Side-chain replacements in a nanobody against a Staphylococcus DinB family protein

The target was a DinB family protein from Staphylococcus: MNEQVYAWVKITRDIILNQCSQLTVDELNKEFNIGLKSIKHTLVHIAGCYHAWLGSFILRNTDTPLFSLQQINDLNFDDILSYFEQADTYVDQILNFSHHDLSEIVMKQVPWKQDDTYHENSAYQLFVHSVTHEFHHKGQIVSMLRLLGYEVESTDILNIR

The starting nanobody, numbered sequentially along its chain, was: QVQLVETGGGLVQPGGSLRLSCAASGFIFSLSSMGWARQVPGKGLEWVSRIRPTGIIKYQDSVKGRFTISRDNAKSTVYLQMNSLKPEDTAVYYCAKSRFVGLKPRFLWGQGTQVTVSS

Here is the predicted structure of the unmutated complex.
Amino acid sequence: MNEQVYAWVKITRDIILNQCSQLTVDELNKEFNIGLKSIKHTLVHIAGCYHAWLGSFILRNTDTPLFSLQQINDLNFDDILSYFEQADTYVDQILNFSHHDLSEIVMKQVPWKQDDTYHENSAYQLFVHSVTHEFHHKGQIVSMLRLLGYEVESTDILNIR
Amino acid sequence: QVQLVETGGGLVQPGGSLRLSCAASGFIFSLSSMGWARQVPGKGLEWVSRIRPTGIIKYQDSVKGRFTISRDNAKSTVYLQMNSLKPEDTAVYYCAKSRFVGLKPRFLWGQGTQVTVSS
């Protein structure tokens, strides 16, 4: 069930990634007054949500799941693809949780922040958060692509096959 | 533990062909980028080819049109078909798997297999 949902997420993501792969470096880095500065920053932010909440908070695979803004400047498109591939590995691990483990509330400090902020979330809530977060930001990327002058394929799940 | 075992190397004449195989275990193969690198005598390690889980492929310019990378997710195996081999292709060929260390992509390597192209 959740594996099918995530498969559709990846198919719609691939539509955007395939189009973004054809952008020049200048287009990928162009800053807009919408979203998260640029297409590049927005793509990294999408993948970062999976790394942070699933990879770091739930799976405890890393305490440093996110790139700094300066580190993002040094990334190329291949680096972004690799970051998404690792994010997919975290999702796969979460989706192999038992029903009980998916629903269990995890309550702890955010590992990648240096403050006392606590979160109370289940792996299932954070999976749903990450998926909806991705679709939110895909819409912003579509807007940036249109501002660059491109026609954009639909990323709606209902338009798959 | 992650294991990458290369086979299929050997001695071949210029213009000949070899097929390398890499049997992989200890990780989710279908979600990993796989590739090949080679250690040419007197030179450093250089990338040859990479194949992503999505099927996106890249080749080093010197092997384009002669080498073909493929993968079989059911067998957890990646292949390198090498055609029209040249003496400069002589190297130890390593299978590679991507992973992250912190925020940097890194690669795990197999033991390598020797390919020698000589008349």
């Amino acid at each position: 069930m959740n594996e099918q949902v995530y498969a559709w997420v990846k198919i719609t993501r691939d539509i955007i990634l395939n189009q973004c792969s054809q952008l020049t470096v200048d287009e990928l880095n162009k800053e807009f007054n919408i979203g998260l500065k640029s297409i590049k920053h927005t793509l990294v932010h999408i993948a970062g949500c999976y790394h942070a909440w699933l990879g770091s908070f739930i799976l405890r695979n890393t305490d440093t799941p996110l790139f700094s803004l300066q580190q993002i400047n040094d990334l190329n498109f291949d680096d972004i693809l690799s970051y998404f591939e690792q994010a997919d590995t975290y999702v796969d691990q979460i989706l192999n949780f038992s029903h009980h483990d998916l629903s269990e509330i995890v309550m702890k400090q955010v590992p990648w922040k240096q403050d006392d902020t606590y979160h109370e979330n289940s792996a299932y809530q954070l999976f749903v958060h990450s998926v909806t977060h991705e679709f939110h930001h895909k819409g912003q990327i579509v807007s940036m692509l249109r501002l660059l002058g491109y026609e954009v394929e639909s990323t709606d799940i209902l338009n798959i096959r | 533990q992650v294991q990458l075992v290369e086979t299929g190397g050997g001695l071949v004449q210029p213009g000949g062909s070899l097929r390398l195989s890499c049997a992989a275990s200890g990780f989710i193969f279908s979600l990993s980028s796989m590739g090949w690198a080679r250690q040419v005598p007197g030179k450093g390690l250089e990338w040859v080819s990479r194949i992503r889980p999505t099927g996106i492929i890249k080749y080093q310019d010197s092997v384009k049109g002669r080498f073909t990378i493929s993968r079989d997710n059911a067998k957890s195996t990646v292949y390198l078909q090498m055609n029209s081999l040249k003496p400069e292709d002589t190297a130890v060929y390593y299978c590679a798997k991507s992973r992250f260390v912190g925020l940097k992509p890194r690669f795990l390597w197999g033991q390598g297999t020797q390919v020698t192209v000589s008349s």

All structures and binding effects described here came from computed models of the complex, and none was measured.

1. The first design combined R52->W and P53->S in the binder's CDR2. R52 had formed salt bridges with target D78 and E85, hydrogen bonded to S82 and the D78 backbone, and lain against L81 and E85. P53 had rested on target E85. Relative to the starting nanobody, the pair made the predicted interaction stronger. W52 lay across target D78, L81 and E85 and kept the bond to S82, while S53 hydrogen bonded to E85 through both backbone and side chain. Elsewhere, binder S33 gained a backbone bond to target E85, and binder L31 and T54 reached target D88 and D14, respectively, although binder R50 lost its salt bridge to D78. Broad aromatic packing and better hydrogen bonding around E85 probably outweighed the lost charge pairs, but neither replacement could be credited separately. This design became the parent, the best so far and the basis for further changes.

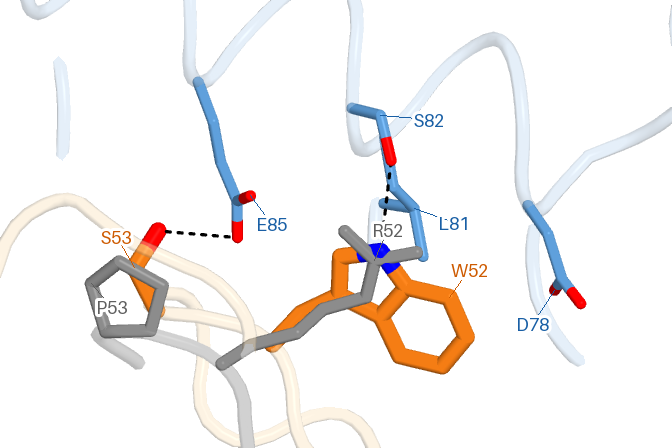
R52->W and P53->S beside target D78, L81, S82 and E85, with old side chains in gray, new ones in orange and target residues in blue. Here and below, any dashes link polar atoms that lie close in one sampled model; some don't hold up in repeat predictions, and the text doesn't count them.

2. F107->D put an acid in place of an aromatic CDR3 residue that had no consistent contact with the target. The replacement appeared to impair predicted binding severely, and the complex could not be modelled reliably. The parent's contacts did not explain this. F107 may have supported the shape of CDR3, or the added negative charge may have suited the acidic target surface poorly.

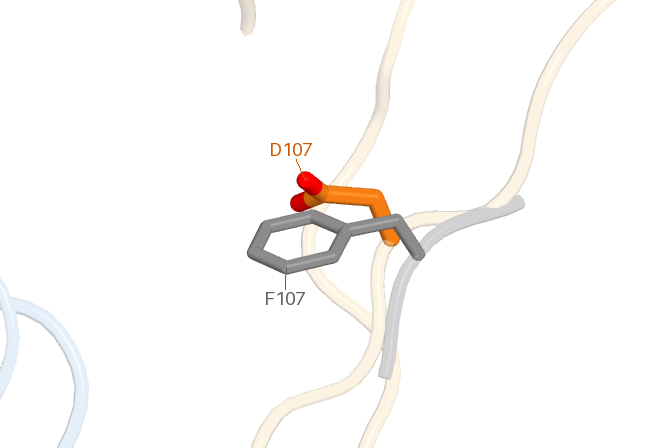
F107->D laid onto the parent's pose, with no target residue near enough to draw.

3. R50->Q in CDR2 was paired with F100->N in CDR3. R50 had only grazed target D78 and S82, whereas F100 had sat against target S82, Y83 and Q86. Predicted binding after these replacements was far worse than that of the parent, and no dependable binding arrangement emerged. A small polar amide probably could not replace the surface buried by the phenyl ring, though losing the positive charge at position 50 may also have mattered.

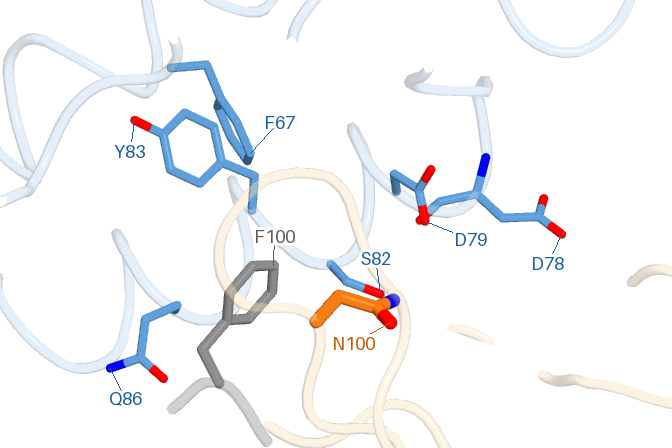
F100->N laid onto the parent's pose, near target F67, D78, D79, S82, Y83 and Q86.

4. F100->M and L103->I exchanged hydrophobic CDR3 residues for others of the same class. F100 had contacted target S82, Y83 and Q86, and L103 had leaned on L66 and F67 in a target loop. The computed effect on binding was unfavorable. M100 and I103 touched the same residues as their predecessors, so the contacts alone gave no explanation. A flexible methionine or a differently branched isoleucine may simply have fitted less closely.

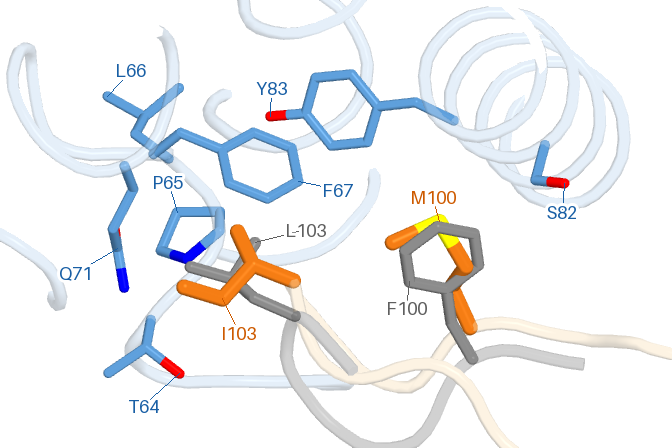
F100->M and L103->I with target T64, P65, L66, F67, Q71, S82 and Y83.

5. T54->A shortened a CDR2 side chain that had rested against target D14. The variant showed improved binding in the prediction. In place of that contact, A54 formed a backbone hydrogen bond with target N18. Removing the branched threonine probably let the loop settle closer to the target helix, an example of how a side chain can influence what the main chain reaches. This design became the parent, carrying W52, S53 and A54.

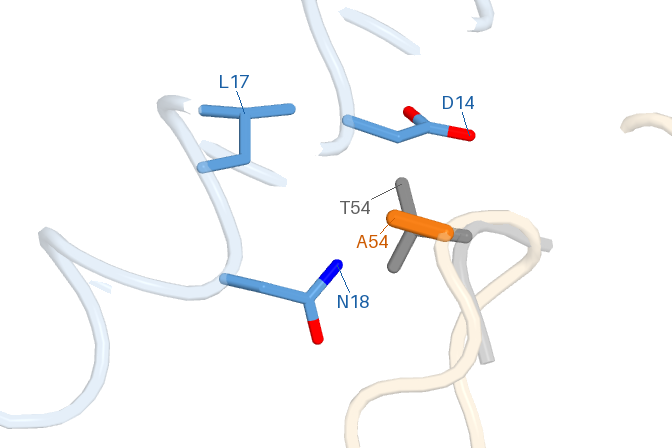
T54->A with target D14, L17 and N18.

6. S32->Y in CDR1 was combined with F107->D. S32 had brushed target E85, and F107 had no regular partner on the target. What the pair did was sharply reduce predicted binding, leaving no trustworthy model of the complex. A bulky tyrosine might have crowded the bonds around target E85, but F107->D had already been damaging alone, so the result said little about position 32.

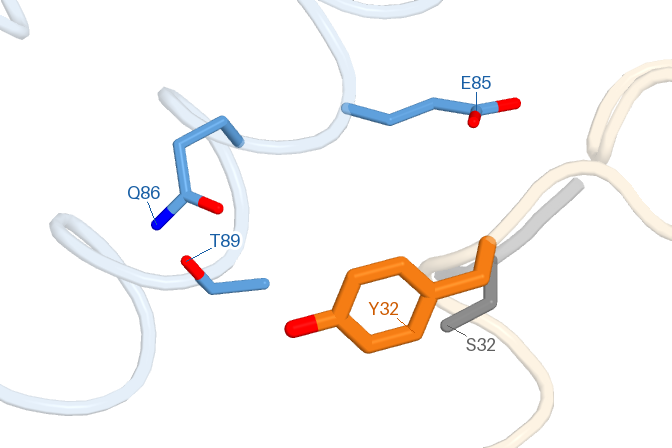
S32->Y laid onto the parent's pose, near target E85, Q86 and T89.

7. A54->Y and L103->F brought aromatic rings into CDR2 and CDR3. A54 had made the backbone bond with target N18, and L103 had touched target L66 and F67. Relative to the parent, the replacements made the modelled interaction much weaker. Y54 hydrogen bonded to target R13 and D88 and pressed against R13, L17, F84 and E85, but the N18 bond was gone. F103 contacted target F67 and Q71 and no longer L66. Binder F100 also reached target F67, while binder I28 left target D92. The larger rings may have shifted the binder out of its earlier fit, at a cost the new contacts did not repay.

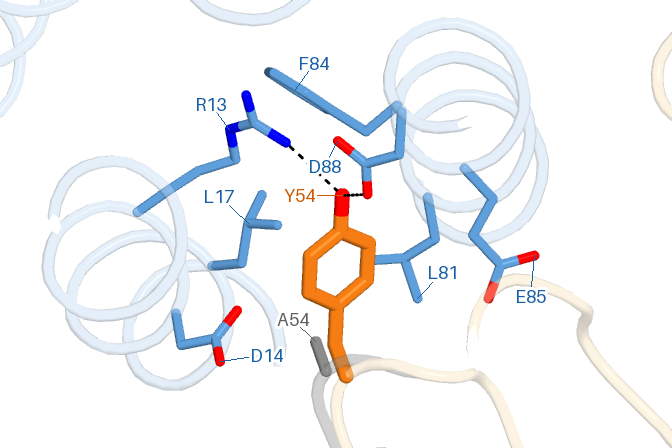
A54->Y with target R13, D14, L17, L81, F84, E85 and D88.

8. F107->D was tried alone again, now in the parent carrying A54, where F107 still made no lasting contact with the target. It appeared to impair computed binding greatly. This time a complex could be modelled: D107 also lacked a stable partner, and binder W52 lost its hydrogen bond to target S82. That change elsewhere in the interface suggested an indirect effect, perhaps through loop shape or overall charge.

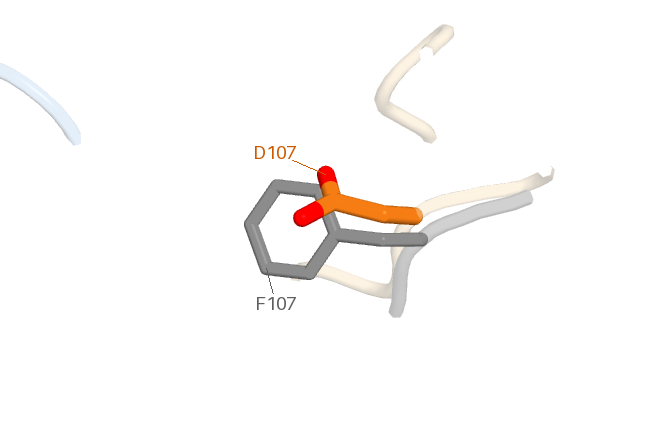
F107->D, with no target residue close enough to be shown.

9. S32->T came together with L103->P. S32 had been in marginal contact with target E85, and L103 had covered target L66 and F67. Predicted binding afterward was much worse than that of the parent. T32 remained just within reach of E85, while P103 kept F67 but lost L66, and binder P105 settled against target S82. Proline, which is short and constrains the backbone, was the likelier cause, although the design did not separate the replacements.

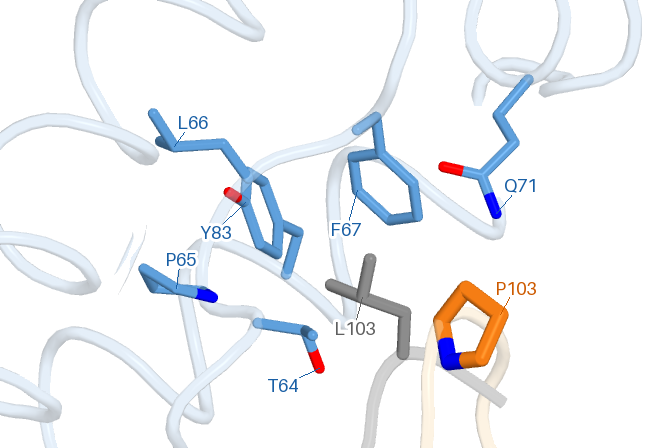
L103->P with target T64, P65, L66, F67, Q71 and Y83.

10. S53->H replaced the CDR2 serine that had nestled against target E85 and bonded to it through backbone and side chain. The predicted effect was strongly unfavorable. H53 only skimmed target D14, E85 and D88, and binder W52 lost its bond to target S82, though binder L31 gained contact with target K10. The imidazole ring was probably too large for a spot where a small hydroxyl had allowed a close approach to the carboxylate.

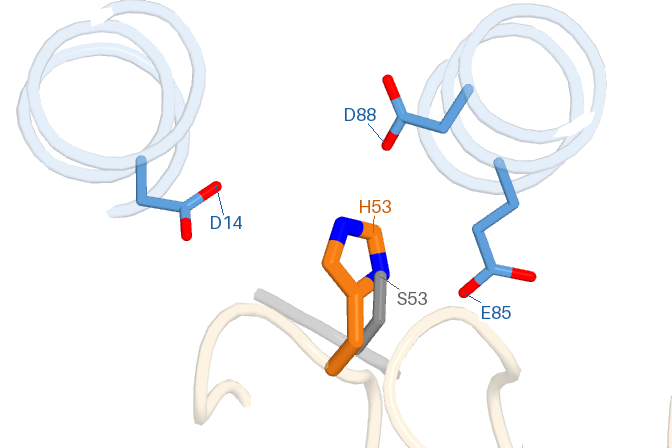
S53->H with target D14, E85 and D88.

11. R99->I exchanged a charged CDR3 residue, which had no persistent target contact, for a hydrophobic one. The variant showed essentially unchanged binding in the model. I99 did not engage the target either, so this position seemed to contribute little, even through its charge. The parent was retained.

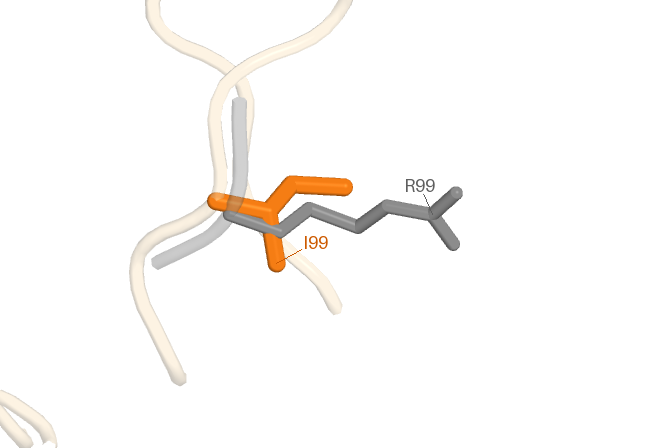
R99->I, with no target residue near enough to draw.

12. A54->E placed a longer, acidic side chain at the position that had made the backbone bond with target N18. Its effect was to reduce predicted binding drastically, and the binder could not be placed with confidence. With target D14 and E85 nearby, glutamate probably brought charge repulsion as well as unwelcome bulk.

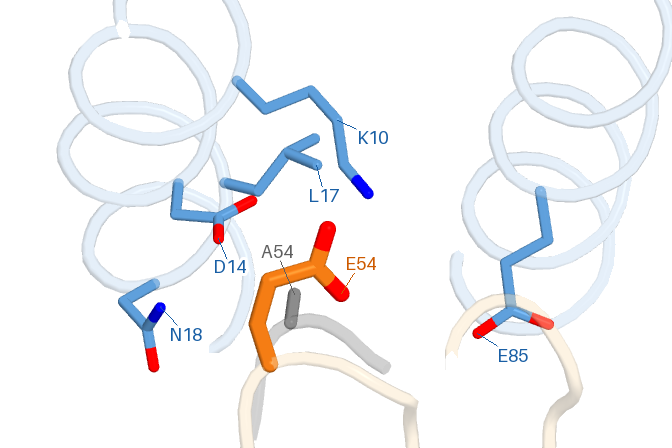
A54->E laid onto the parent's pose, near target K10, D14, L17, N18 and E85.

13. W52->Y and I56->Q both altered CDR2. W52 had spanned target D78, L81 and E85 and bonded to S82, while I56 had fitted against target L17, N18, S21 and L81. Relative to the parent, the pair made the computed interaction far weaker, with no reliable structure to inspect. A smaller ring and a polar amide probably covered the target's hydrophobic L17 and L81 less well, but their separate costs were unknown.

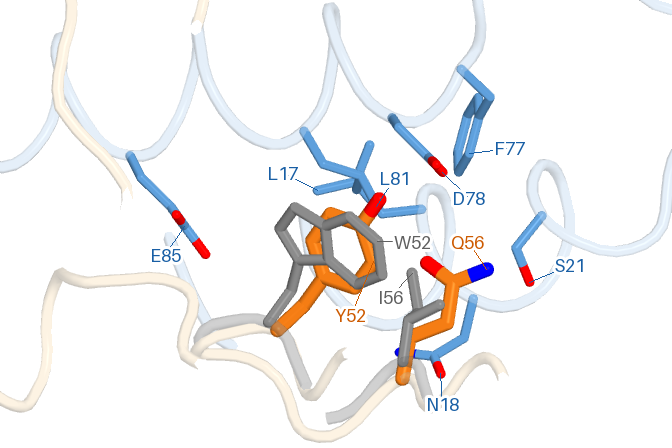
W52->Y and I56->Q laid onto the parent's pose, near target L17, N18, S21, F77, D78, L81 and E85.

14. S32->D and S33->D introduced adjacent acids into CDR1. S32 had lightly touched target E85, and S33 had hydrogen bonded to it through backbone and side chain. The replacements appeared to impair predicted binding severely, and no convincing complex was obtained. Aspartate normally cannot donate a side-chain hydrogen bond as serine does, and the new carboxylates probably repelled that of target E85.

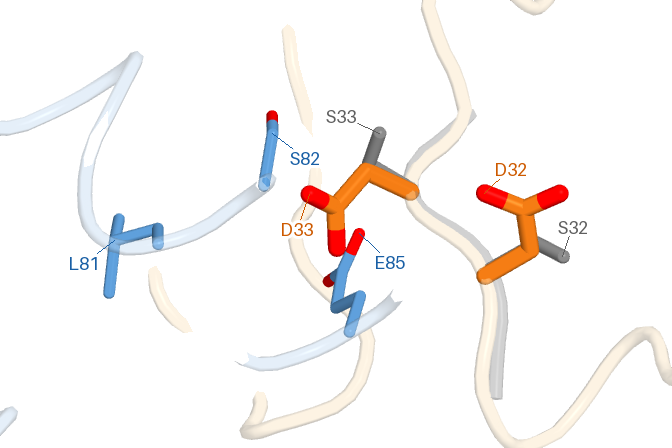
S32->D and S33->D laid onto the parent's pose, near target L81, S82 and E85.

15. W52->L substituted an aliphatic side chain for the indole that had lain over target D78, L81 and E85 and bonded to S82. Modelled binding after this replacement was far worse than that of the parent, and the binder's placement was uncertain. Hydrophobic character alone was apparently insufficient here. Leucine lacks the reach, flat surface and hydrogen bond donor offered by both tryptophan and the original arginine.

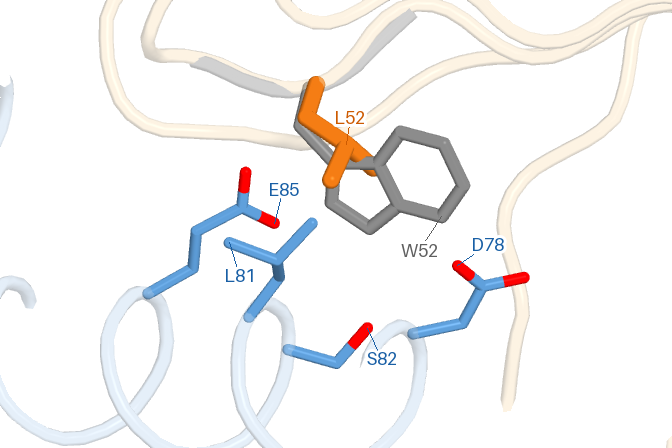
W52->L laid onto the parent's pose, near target D78, L81, S82 and E85.

16. W52->R restored the starting residue and was accompanied by A54->D. W52 had engaged target D78, L81, S82 and E85, and A54 had bonded to target N18. The predicted effect was highly unfavorable, with no well-defined complex. Arginine had been compatible with the starting interface, whereas an acid at position 54 had been damaging alone. Repulsion between binder D54 and target D14 was therefore a plausible cause, possibly compounded by loss of the indole.

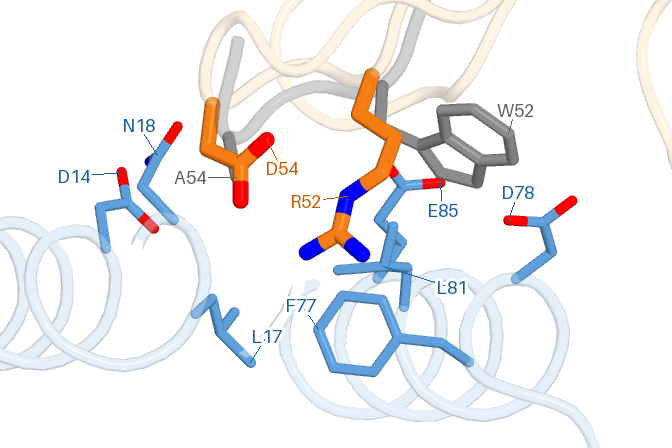
W52->R and A54->D laid onto the parent's pose, near target D14, L17, N18, F77, D78, L81 and E85.

17. P105->S replaced a CDR3 proline that had just reached target D79. The variant showed about the same predicted binding as the parent. S105 made only glancing contact with target S82, suggesting that this peripheral position did not depend on proline's rigidity. The replacement was not carried forward.

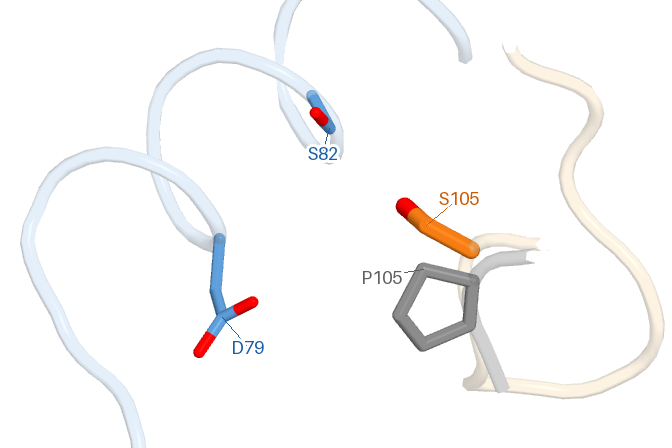
P105->S with target D79 and S82.

The best overall was design 5, which carried R52->W, P53->S and T54->A. It was predicted to bind far better than the starting nanobody, with moderate confidence in the modelled interface. Its sequence was: QVQLVETGGGLVQPGGSLRLSCAASGFIFSLSSMGWARQVPGKGLEWVSRIWSAGIIKYQDSVKGRFTISRDNAKSTVYLQMNSLKPEDTAVYYCAKSRFVGLKPRFLWGQGTQVTVSS

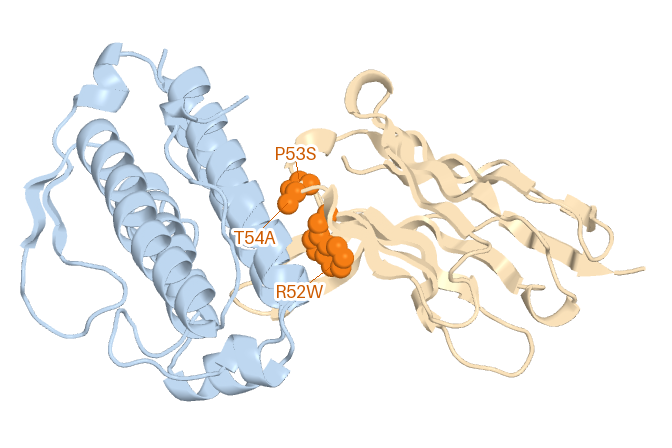
The whole final complex, with the target in pale blue, the binder in pale orange and the side chains that differ from the start as orange spheres.

Against this acidic, largely helical surface, the predictions favored close packing and small hydrogen bond donors. CDR2 carried much of the interface, with a broad tryptophan at 52 over target D78, L81 and E85, a small alanine at 54 allowing the backbone bond with target N18, and hydrophobic I56 against target L17 and L81. Serines at binder positions 33 and 53 held target E85. In CDR3, the predictions favored keeping aromatic F100 against target S82, Y83 and Q86, and L103 against target L66 and F67. Binder K58 formed a salt bridge with target D78, and binder I28 and L31 touched target D92 and D88, although these positions were never varied.

The models disfavored designs with acids at binder positions 32 and 33 or at 54, bulky rings at 53 or 54, or smaller or more polar residues at the main packing positions, though several of these changes were seen only in pairs. Binder positions 99 and 105 tolerated the replacements tried. The predictions strongly favored keeping F107 over aspartate, so a lack of direct contact did not make a position safe to change.